Side-chain swaps in a minibinder for a bacterial PPC domain

The target is a bacterial PPC domain-containing protein.

Target sequence: MTKLTCSEFKTGRCFVGRLPHGKDLITFIEDFCKKASIQMATFSVIGAVSSVTMGAYDQKQQVYVTFTEEAQLEIATCIGNVSLMDGNPVVHAHIVLGDKQGKVTGGHLFSETILFAGEIELQELTGKPLERAYDDTTGLMLWRYRNEP

Starting binder: MDEEEERLVRRLRSAGDDPVVELSRGDLVDPDDPEPSEEKIRENAIRVARIVAKHQPRPPGAQYQVRIKIKGNNIKLIIKPIPR

Computed backbone of the complex, before any changes:
Amino acid sequence: MTKLTCSEFKTGRCFVGRLPHGKDLITFIEDFCKKASIQMATFSVIGAVSSVTMGAYDQKQQVYVTFTEEAQLEIATCIGNVSLMDGNPVVHAHIVLGDKQGKVTGGHLFSETILFAGEIELQELTGKPLERAYDDTTGLMLWRYRNEP
Amino acid sequence: MDEEEERLVRRLRSAGDDPVVELSRGDLVDPDDPEPSEEKIRENAIRVARIVAKHQPRPPGAQYQVRIKIKGNNIKLIIKPIPR
Repeated sequence: MTKLTCSEFKTGRCFVGRLPHGKDLITFIEDFCKKASIQMATFSVIGAVSSVTMGAYDQKQQVYVTFTEEAQLEIATCIGNVSLMDGNPVVHAHIVLGDKQGKVTGGHLFSETILFAGEIELQELTGKPLERAYDDTTGLMLWRYRNEP
Repeated sequence: MDEEEERLVRRLRSAGDDPVVELSRGDLVDPDDPEPSEEKIRENAIRVARIVAKHQPRPPGAQYQVRIKIKGNNIKLIIKPIPR
């Protein structure tokens, strides 16, 4: 019947922590995972940022168009995963932000997103890690599975 | 290719290997709308970014982004071949 292209993992360590003020959200998580030897994870973040870089993929031109904005914004949700690219942990995340009037924006999250305050739950996954590789069809860095080139 | 696109392409070609295109805020203001909202400025910046992306050579095998930074009257479009 319908099959999901997936790999099975087991749960590893679970981390609940406070993210440092003034640090880049993405690179801090990547650096933490590298130091803790975490190759696969899921995570969520709530908190606030003092600047954000986010955007969306232009599927026709196969390029992300992103904005870096200095603004005081609430992290209503940030959901992501960690996997490997060229042997290093990389973050893939999307974020939803709220301003002081309650207006909501969101998109694909990029570096140059600076934490004001944050709380993270990160769940390590154990098993053979997924690797991201360039996909000619989409122009994206996608997970490579056994029966794919 | 319209006049705006031709001007941007000339600026890209004169930048050489530098992946940064610098614009003023005025470059994003339509003559028929001289006091645009901030949302309109952002829409125009996205349109310019898409033109930049269309005309920048991009060898296959890498993921690219065009990052828009607006600070006062200065606007930078940065083309990165890395997905960061």

Every structure and effect on binding here is a computed estimate, not a measurement.

The first variant combined A49E and A53G in the binder's second helix, where A49 grazed target V65 and A53 grazed target Q61 and V63. The outcome was a large loss of predicted binding. No reliable pose emerged. Glutamate may have put charge against a greasy surface, or glycine may have loosened the helix.

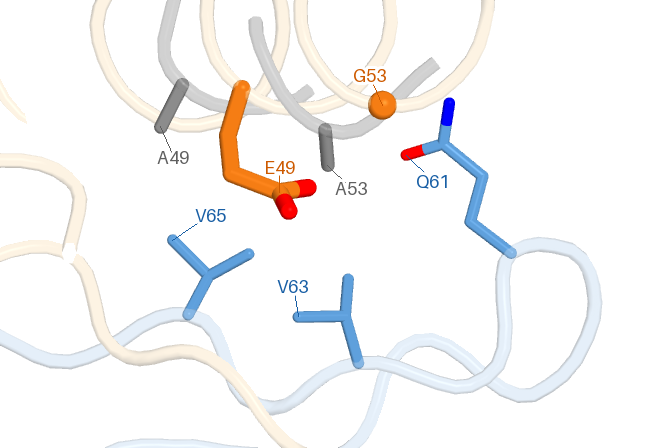
A49E and A53G overlaid on the earlier pose near target Q61, V63 and V65, with old side chains gray, new ones orange and target residues blue. The close-ups each come from a single predicted structure, whose polar contacts are dashed; the description keeps to bonds found in a majority of the models.

Next came R42L and R84H. Helix residue R42 lay against target F67 and formed a salt bridge with target E69, while R84 had no steady partner. Modelled engagement waned sharply. H84 reached target E30 and S111, and L42 still touched F67, but leucine could not make the salt bridge, a possible cost.

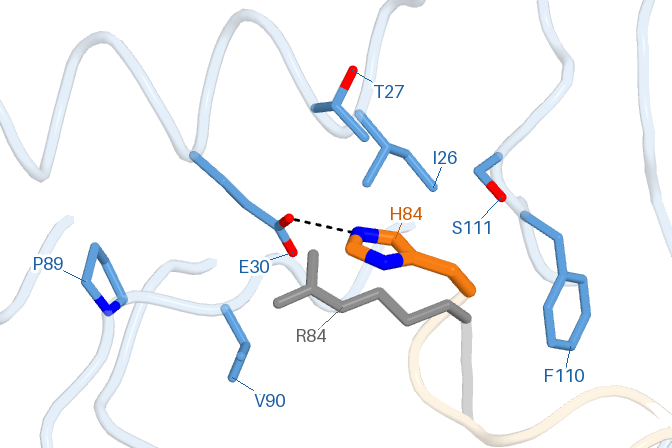
R84H near target E30, F110 and S111.

R42M was then paired with I68L. Binder I68, in the third strand, shared backbone hydrogen bonds with target T66 and T68 and leaned on target F67. Predicted binding went steeply downward. L68 kept those contacts, but M42 and binder A45 and I46 all left F67, suggesting poorer seating of the helix.

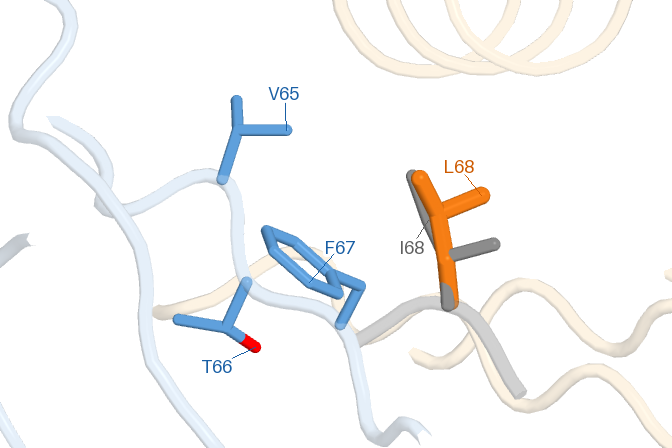
I68L beside target V65, T66 and F67.

Q65F and V66F altered the same strand. Binder Q65 touched target Y64 and F110 and hydrogen-bonded to target T66, while V66 paired with the backbone of target Y64 and T66. Carrying both swaps, the binder was predicted to bind far worse than the incumbent. Neither phenylalanine bonded to T66, so the rings probably disturbed the strand pairing.

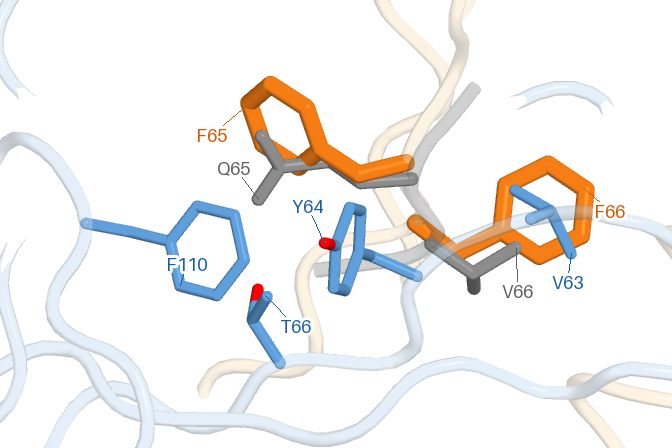
Q65F and V66F near target V63, Y64, T66 and F110.

Y64H and I68Q changed strand residues that paired with the target's backbone, binder Y64 with target Y64 and binder I68 with target T66 and T68. The computed result was strongly negative for binding. The pairing survived, but the helix lost packing against target V65 and F67, perhaps because polar Q68 supported that nonpolar cluster poorly.

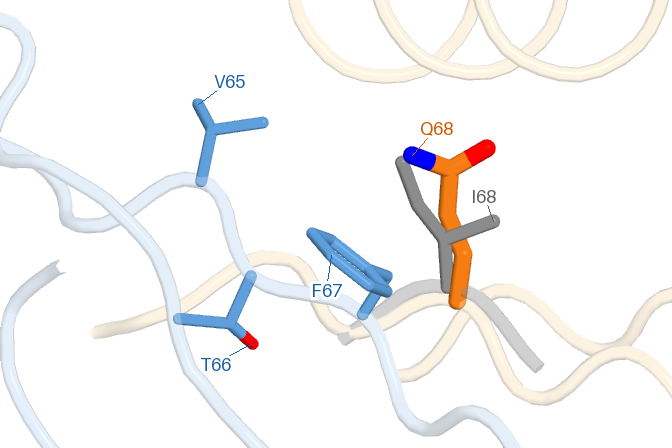
I68Q beside target V65, T66 and F67.

L8V, I46V and A62Q came together. In the binder, first-helix L8 had no steady target contact, I46 rested on target V65 and F67, and loop residue A62 brushed target Y134. The outcome was a predicted gain, and this variant became the incumbent. The replacements kept the same contacts, while binder A49 settled onto V65. The smaller valine may have let the helix approach, though no swap was tested alone.

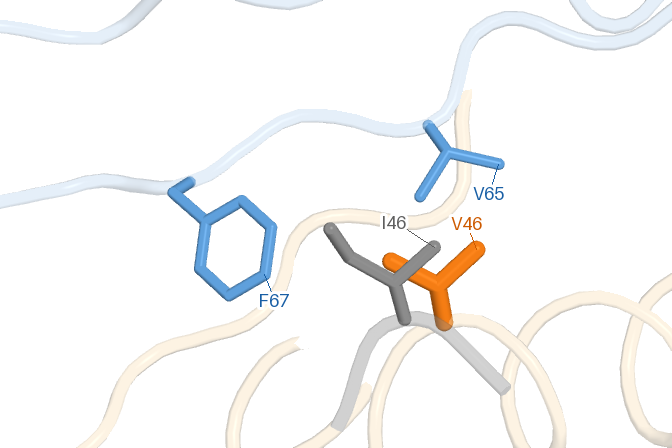
I46V against target V65 and F67.

A53L and Q62M followed, with binder A53 now resting on target V63 and binder Q62 skimming target Y134. Predicted engagement waned. M62 found no steady partner, L53 met target Q61 instead of V63, and binder V46 and A49 lost target V65. Leucine's bulk plausibly propped the helix away.

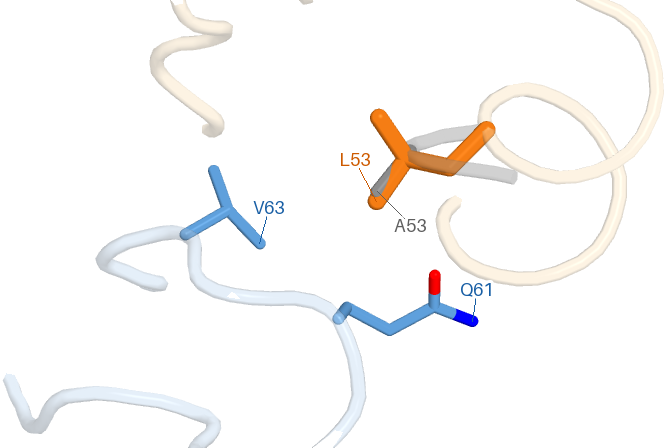
A53L near target Q61 and V63.

Q65I and R67K returned to the strand. Binder Q65 touched target Y64 and hydrogen-bonded to target T66, while R67 lay on target T53 and formed a salt bridge with target E112. Modelled binding moved downward. K67 kept the bridge but lost T53. I65 packed against target Y64, T66 and F110, which perhaps did not repay the missing hydrogen bond.

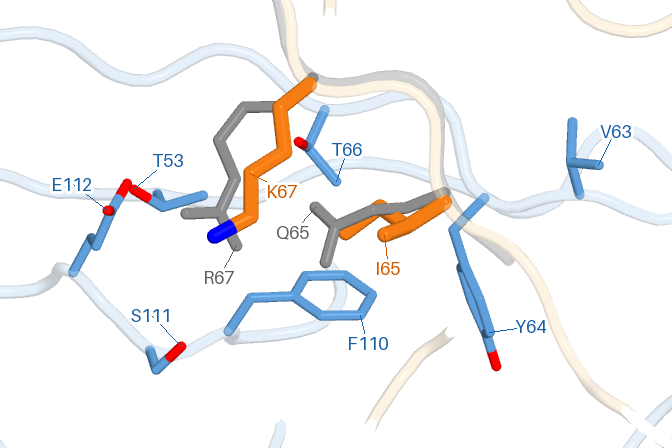
Q65I and R67K near target T53, Y64, T66, F110 and E112.

R42T and V66I replaced the binder's arginine at target F67 and E69 and its valine paired with target Y64 and T66. This variant was predicted to bind worse than the incumbent. T42 lost E69, and although I66 stayed paired, binder I68 lost its backbone bond to target T68. That end of the interface may have loosened.

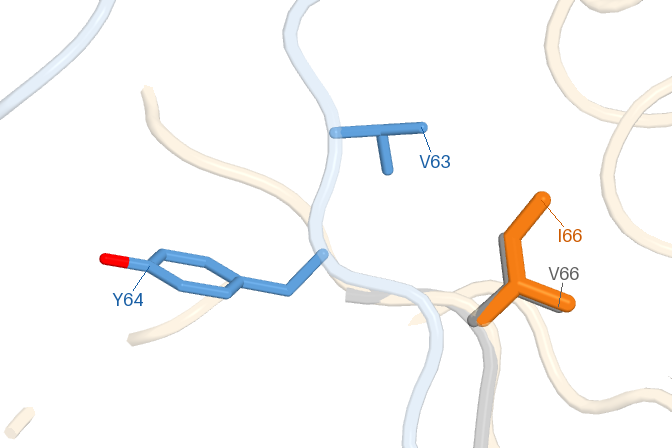
V66I near target V63 and Y64.

Q62F and V66A changed the binder's light touch on target Y134 and, again, its strand valine. The computed comparison was negative for binding. F62 only skimmed target Y134 and G139. A66 stayed paired, but binder A49 lost target V65. Alanine favors strands less than valine does, which may have contributed.

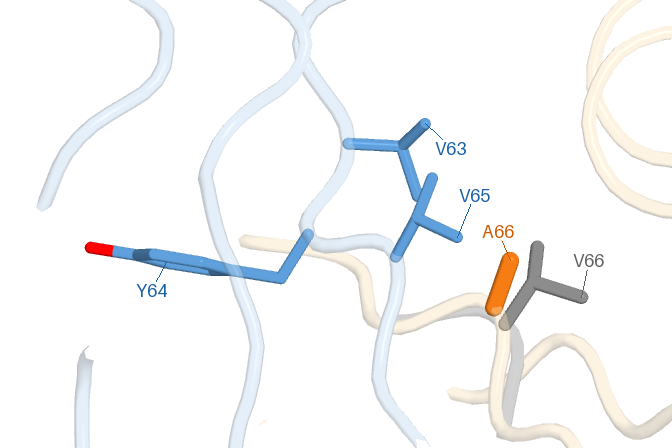
V66A beside target V63, Y64 and V65.

R58V, Q65S and I82M were tried together. Binder loop residue R58 hydrogen-bonded to the backbone of target Q61, Q65 bonded to target T66, and I82, in the tail, covered target Y64 and F110. The outcome was a loss of predicted binding. Both hydrogen bonds vanished, and M82 shifted to target M85. Valine has no side-chain donor and serine was probably too short, but any of the swaps could have been responsible.

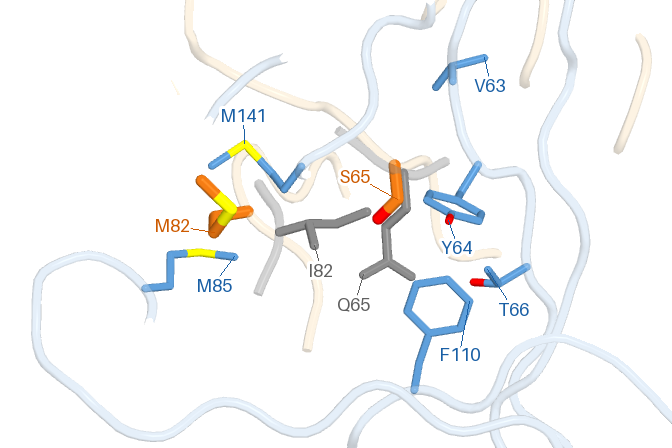
Q65S and I82M near target Y64, T66, M85 and F110.

V46L and A53E altered the helix face, where V46 met target V65 and F67 and A53 met target V63. Modelled engagement fell away sharply. No dependable pose remained to explain it, though leucine's different branching or a charge beside V63 could have spoiled a close fit.

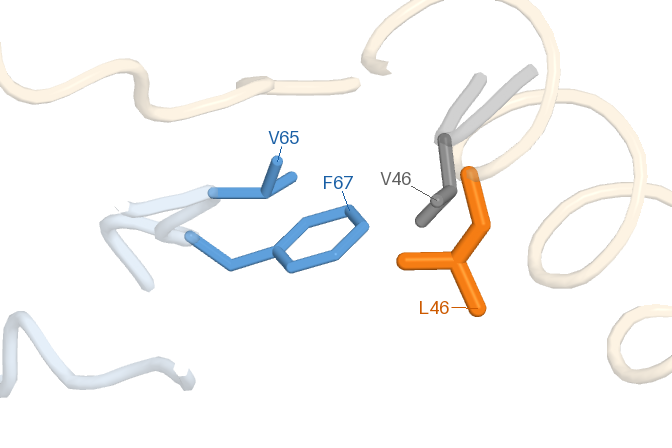
V46L overlaid on the earlier pose beside target V65 and F67.

R50Q and I79L came next. Binder R50, in the helix, formed a salt bridge with target D58, while I79, in the fourth strand, had no steady target contact. Predicted binding moved upward, making this the incumbent. Q50 hydrogen-bonded to D58 and made a backbone-mediated bond with target Q61, L79 grazed target V63, and binder R67 gained bonds to target T66 and T68. A neutral amide apparently sufficed at D58, although L79 may have shared the credit.

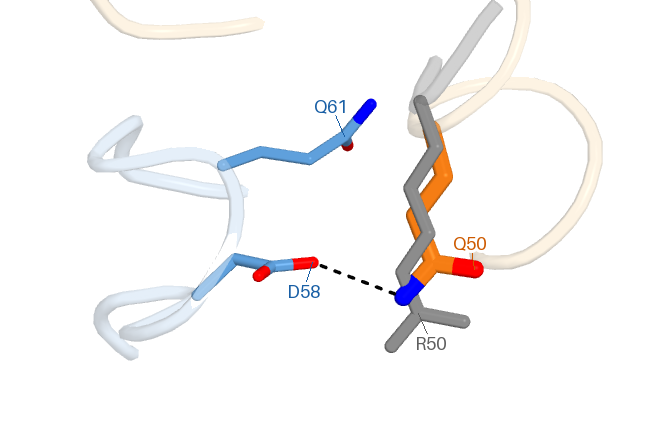
R50Q near target D58 and Q61.

Y64Q and P83A replaced the binder tyrosine paired with target Y64 and a tail proline that brushed target M85. Carrying them, the binder was expected to bind worse than the incumbent. Q64 stayed paired and touched target V63, and A83 touched target Y64, but binder R67 lost its new bonds and I70 left target F67. Removing either ring may have made the binder less rigid.

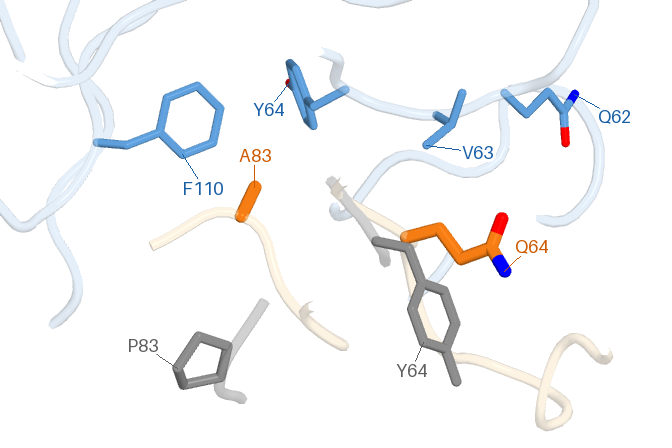
Y64Q and P83A near target V63, Y64 and F110.

R42E, I68K and I82P changed the binder's R42 and I68, both on target F67, and I82, on target Y64 and F110. The computed result was heavily negative for binding. The complex could not be placed with confidence. Glutamate facing target E69, lysine in a nonpolar cluster and a constraining proline were all plausible causes.

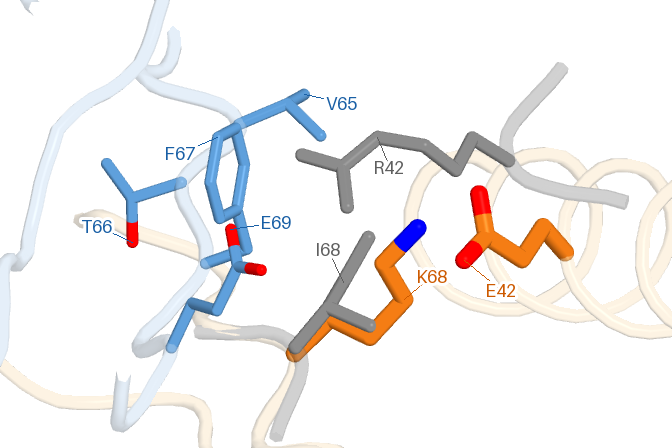
R42E and I68K overlaid on the earlier pose near target F67 and E69.

V52I and R67L followed. Binder helix residue V52 had no steady target contact, whereas R67 touched target T53 and bonded to target T66, T68 and E112. The outcome was a gain in predicted binding, and the variant became the incumbent. L67 packed on T66 and T68, whose methyl groups likely suited leucine. I52 stayed off the target, but binder A53 and R58 closed onto target V63. The salt bridge from binder R42 to target E69 also disappeared, so it was evidently not essential.

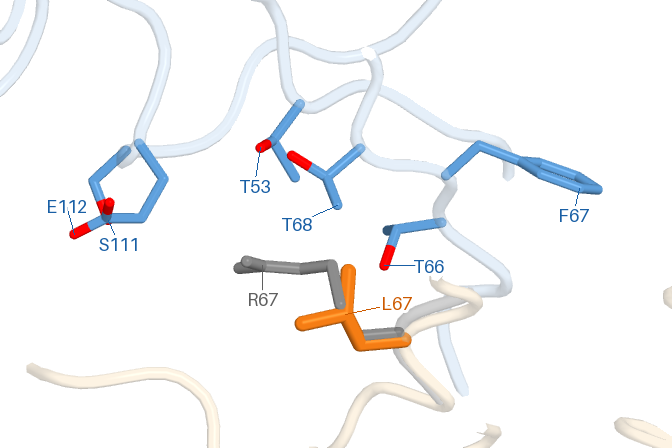
R67L near target T53, T66, T68 and E112.

V46I and A49G changed helix residues that both rested on target V65, with V46 also on target F67. Predicted engagement weakened. I46 kept its contacts and binder R42 regained target E69, but G49 lost V65. Removing alanine's methyl group probably left a gap and a floppier helix.

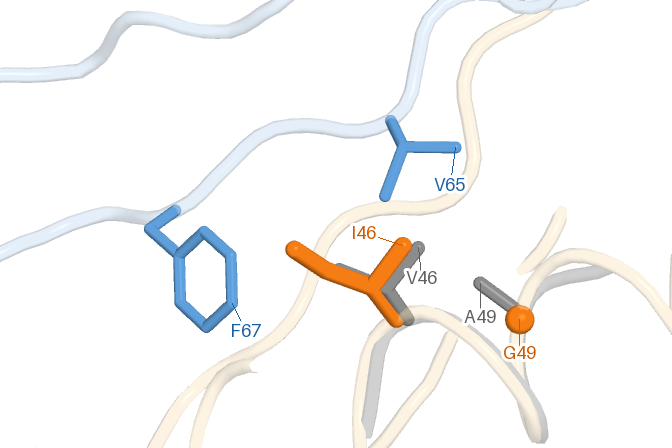
V46I and A49G beside target V65 and F67.

R58Q and L67M replaced the binder's arginine at target Q61 and V63 and its leucine on target T66 and T68. Modelled binding dropped steeply. Q58 merely grazed target Q61 and Q62, and M67 left the threonines for target E112. The shorter glutamine and more flexible methionine may each have released an anchor.

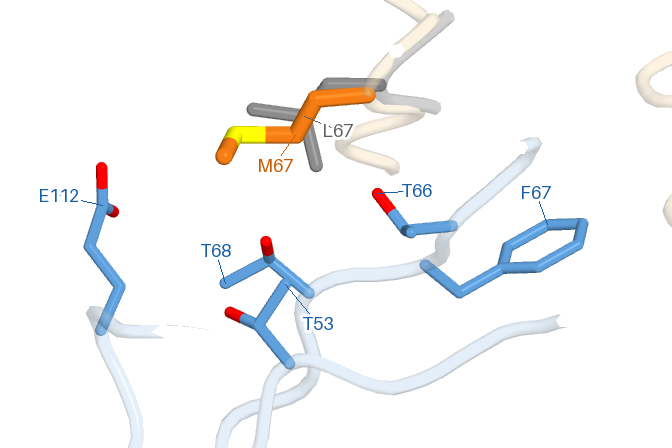
L67M near target T66, T68 and E112.

The best design overall carried L8V, I46V, R50Q, V52I, A62Q, R67L and I79L. It had a confidently modelled interface and was predicted to bind far better than the start.

Final binder: MDEEEERVVRRLRSAGDDPVVELSRGDLVDPDDPEPSEEKIRENAVRVAQIIAKHQPRPPGQQYQVLIKIKGNNIKLILKPIPR

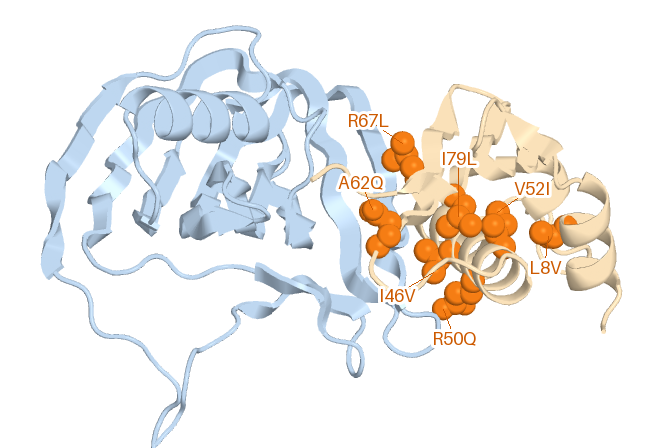
The final complex, with the target pale blue, the binder pale orange and side chains differing from the start as orange spheres.

The predictions favor a binder strand whose residues 64, 66 and 68 pair with the backbone of target Y64, T66 and T68, beside a helix covering target V63, V65 and F67. On that helix they favor valine at 46, alanine at 49 and 53, and arginine at 42 against F67. Along the strand they favor tyrosine at 64, glutamine at 65 to bond with target T66, valine at 66, leucine at 67 over the threonines, and isoleucine at 68 against F67. Around the edges, the preferred binder residues were Q50 for target D58, R58 for target Q61 and V63, and I82 for target Y64 and F110, with Q63 resting on target L140 and M141.

Because swaps always came in groups, these preferences remain inferences. The predictions argue against glycine, bulk or charge at binder positions 49 and 53, polar residues at 68, and aromatic rings at 65 and 66. They favor close nonpolar packing and intact strand pairing over adding or preserving salt bridges for their own sake.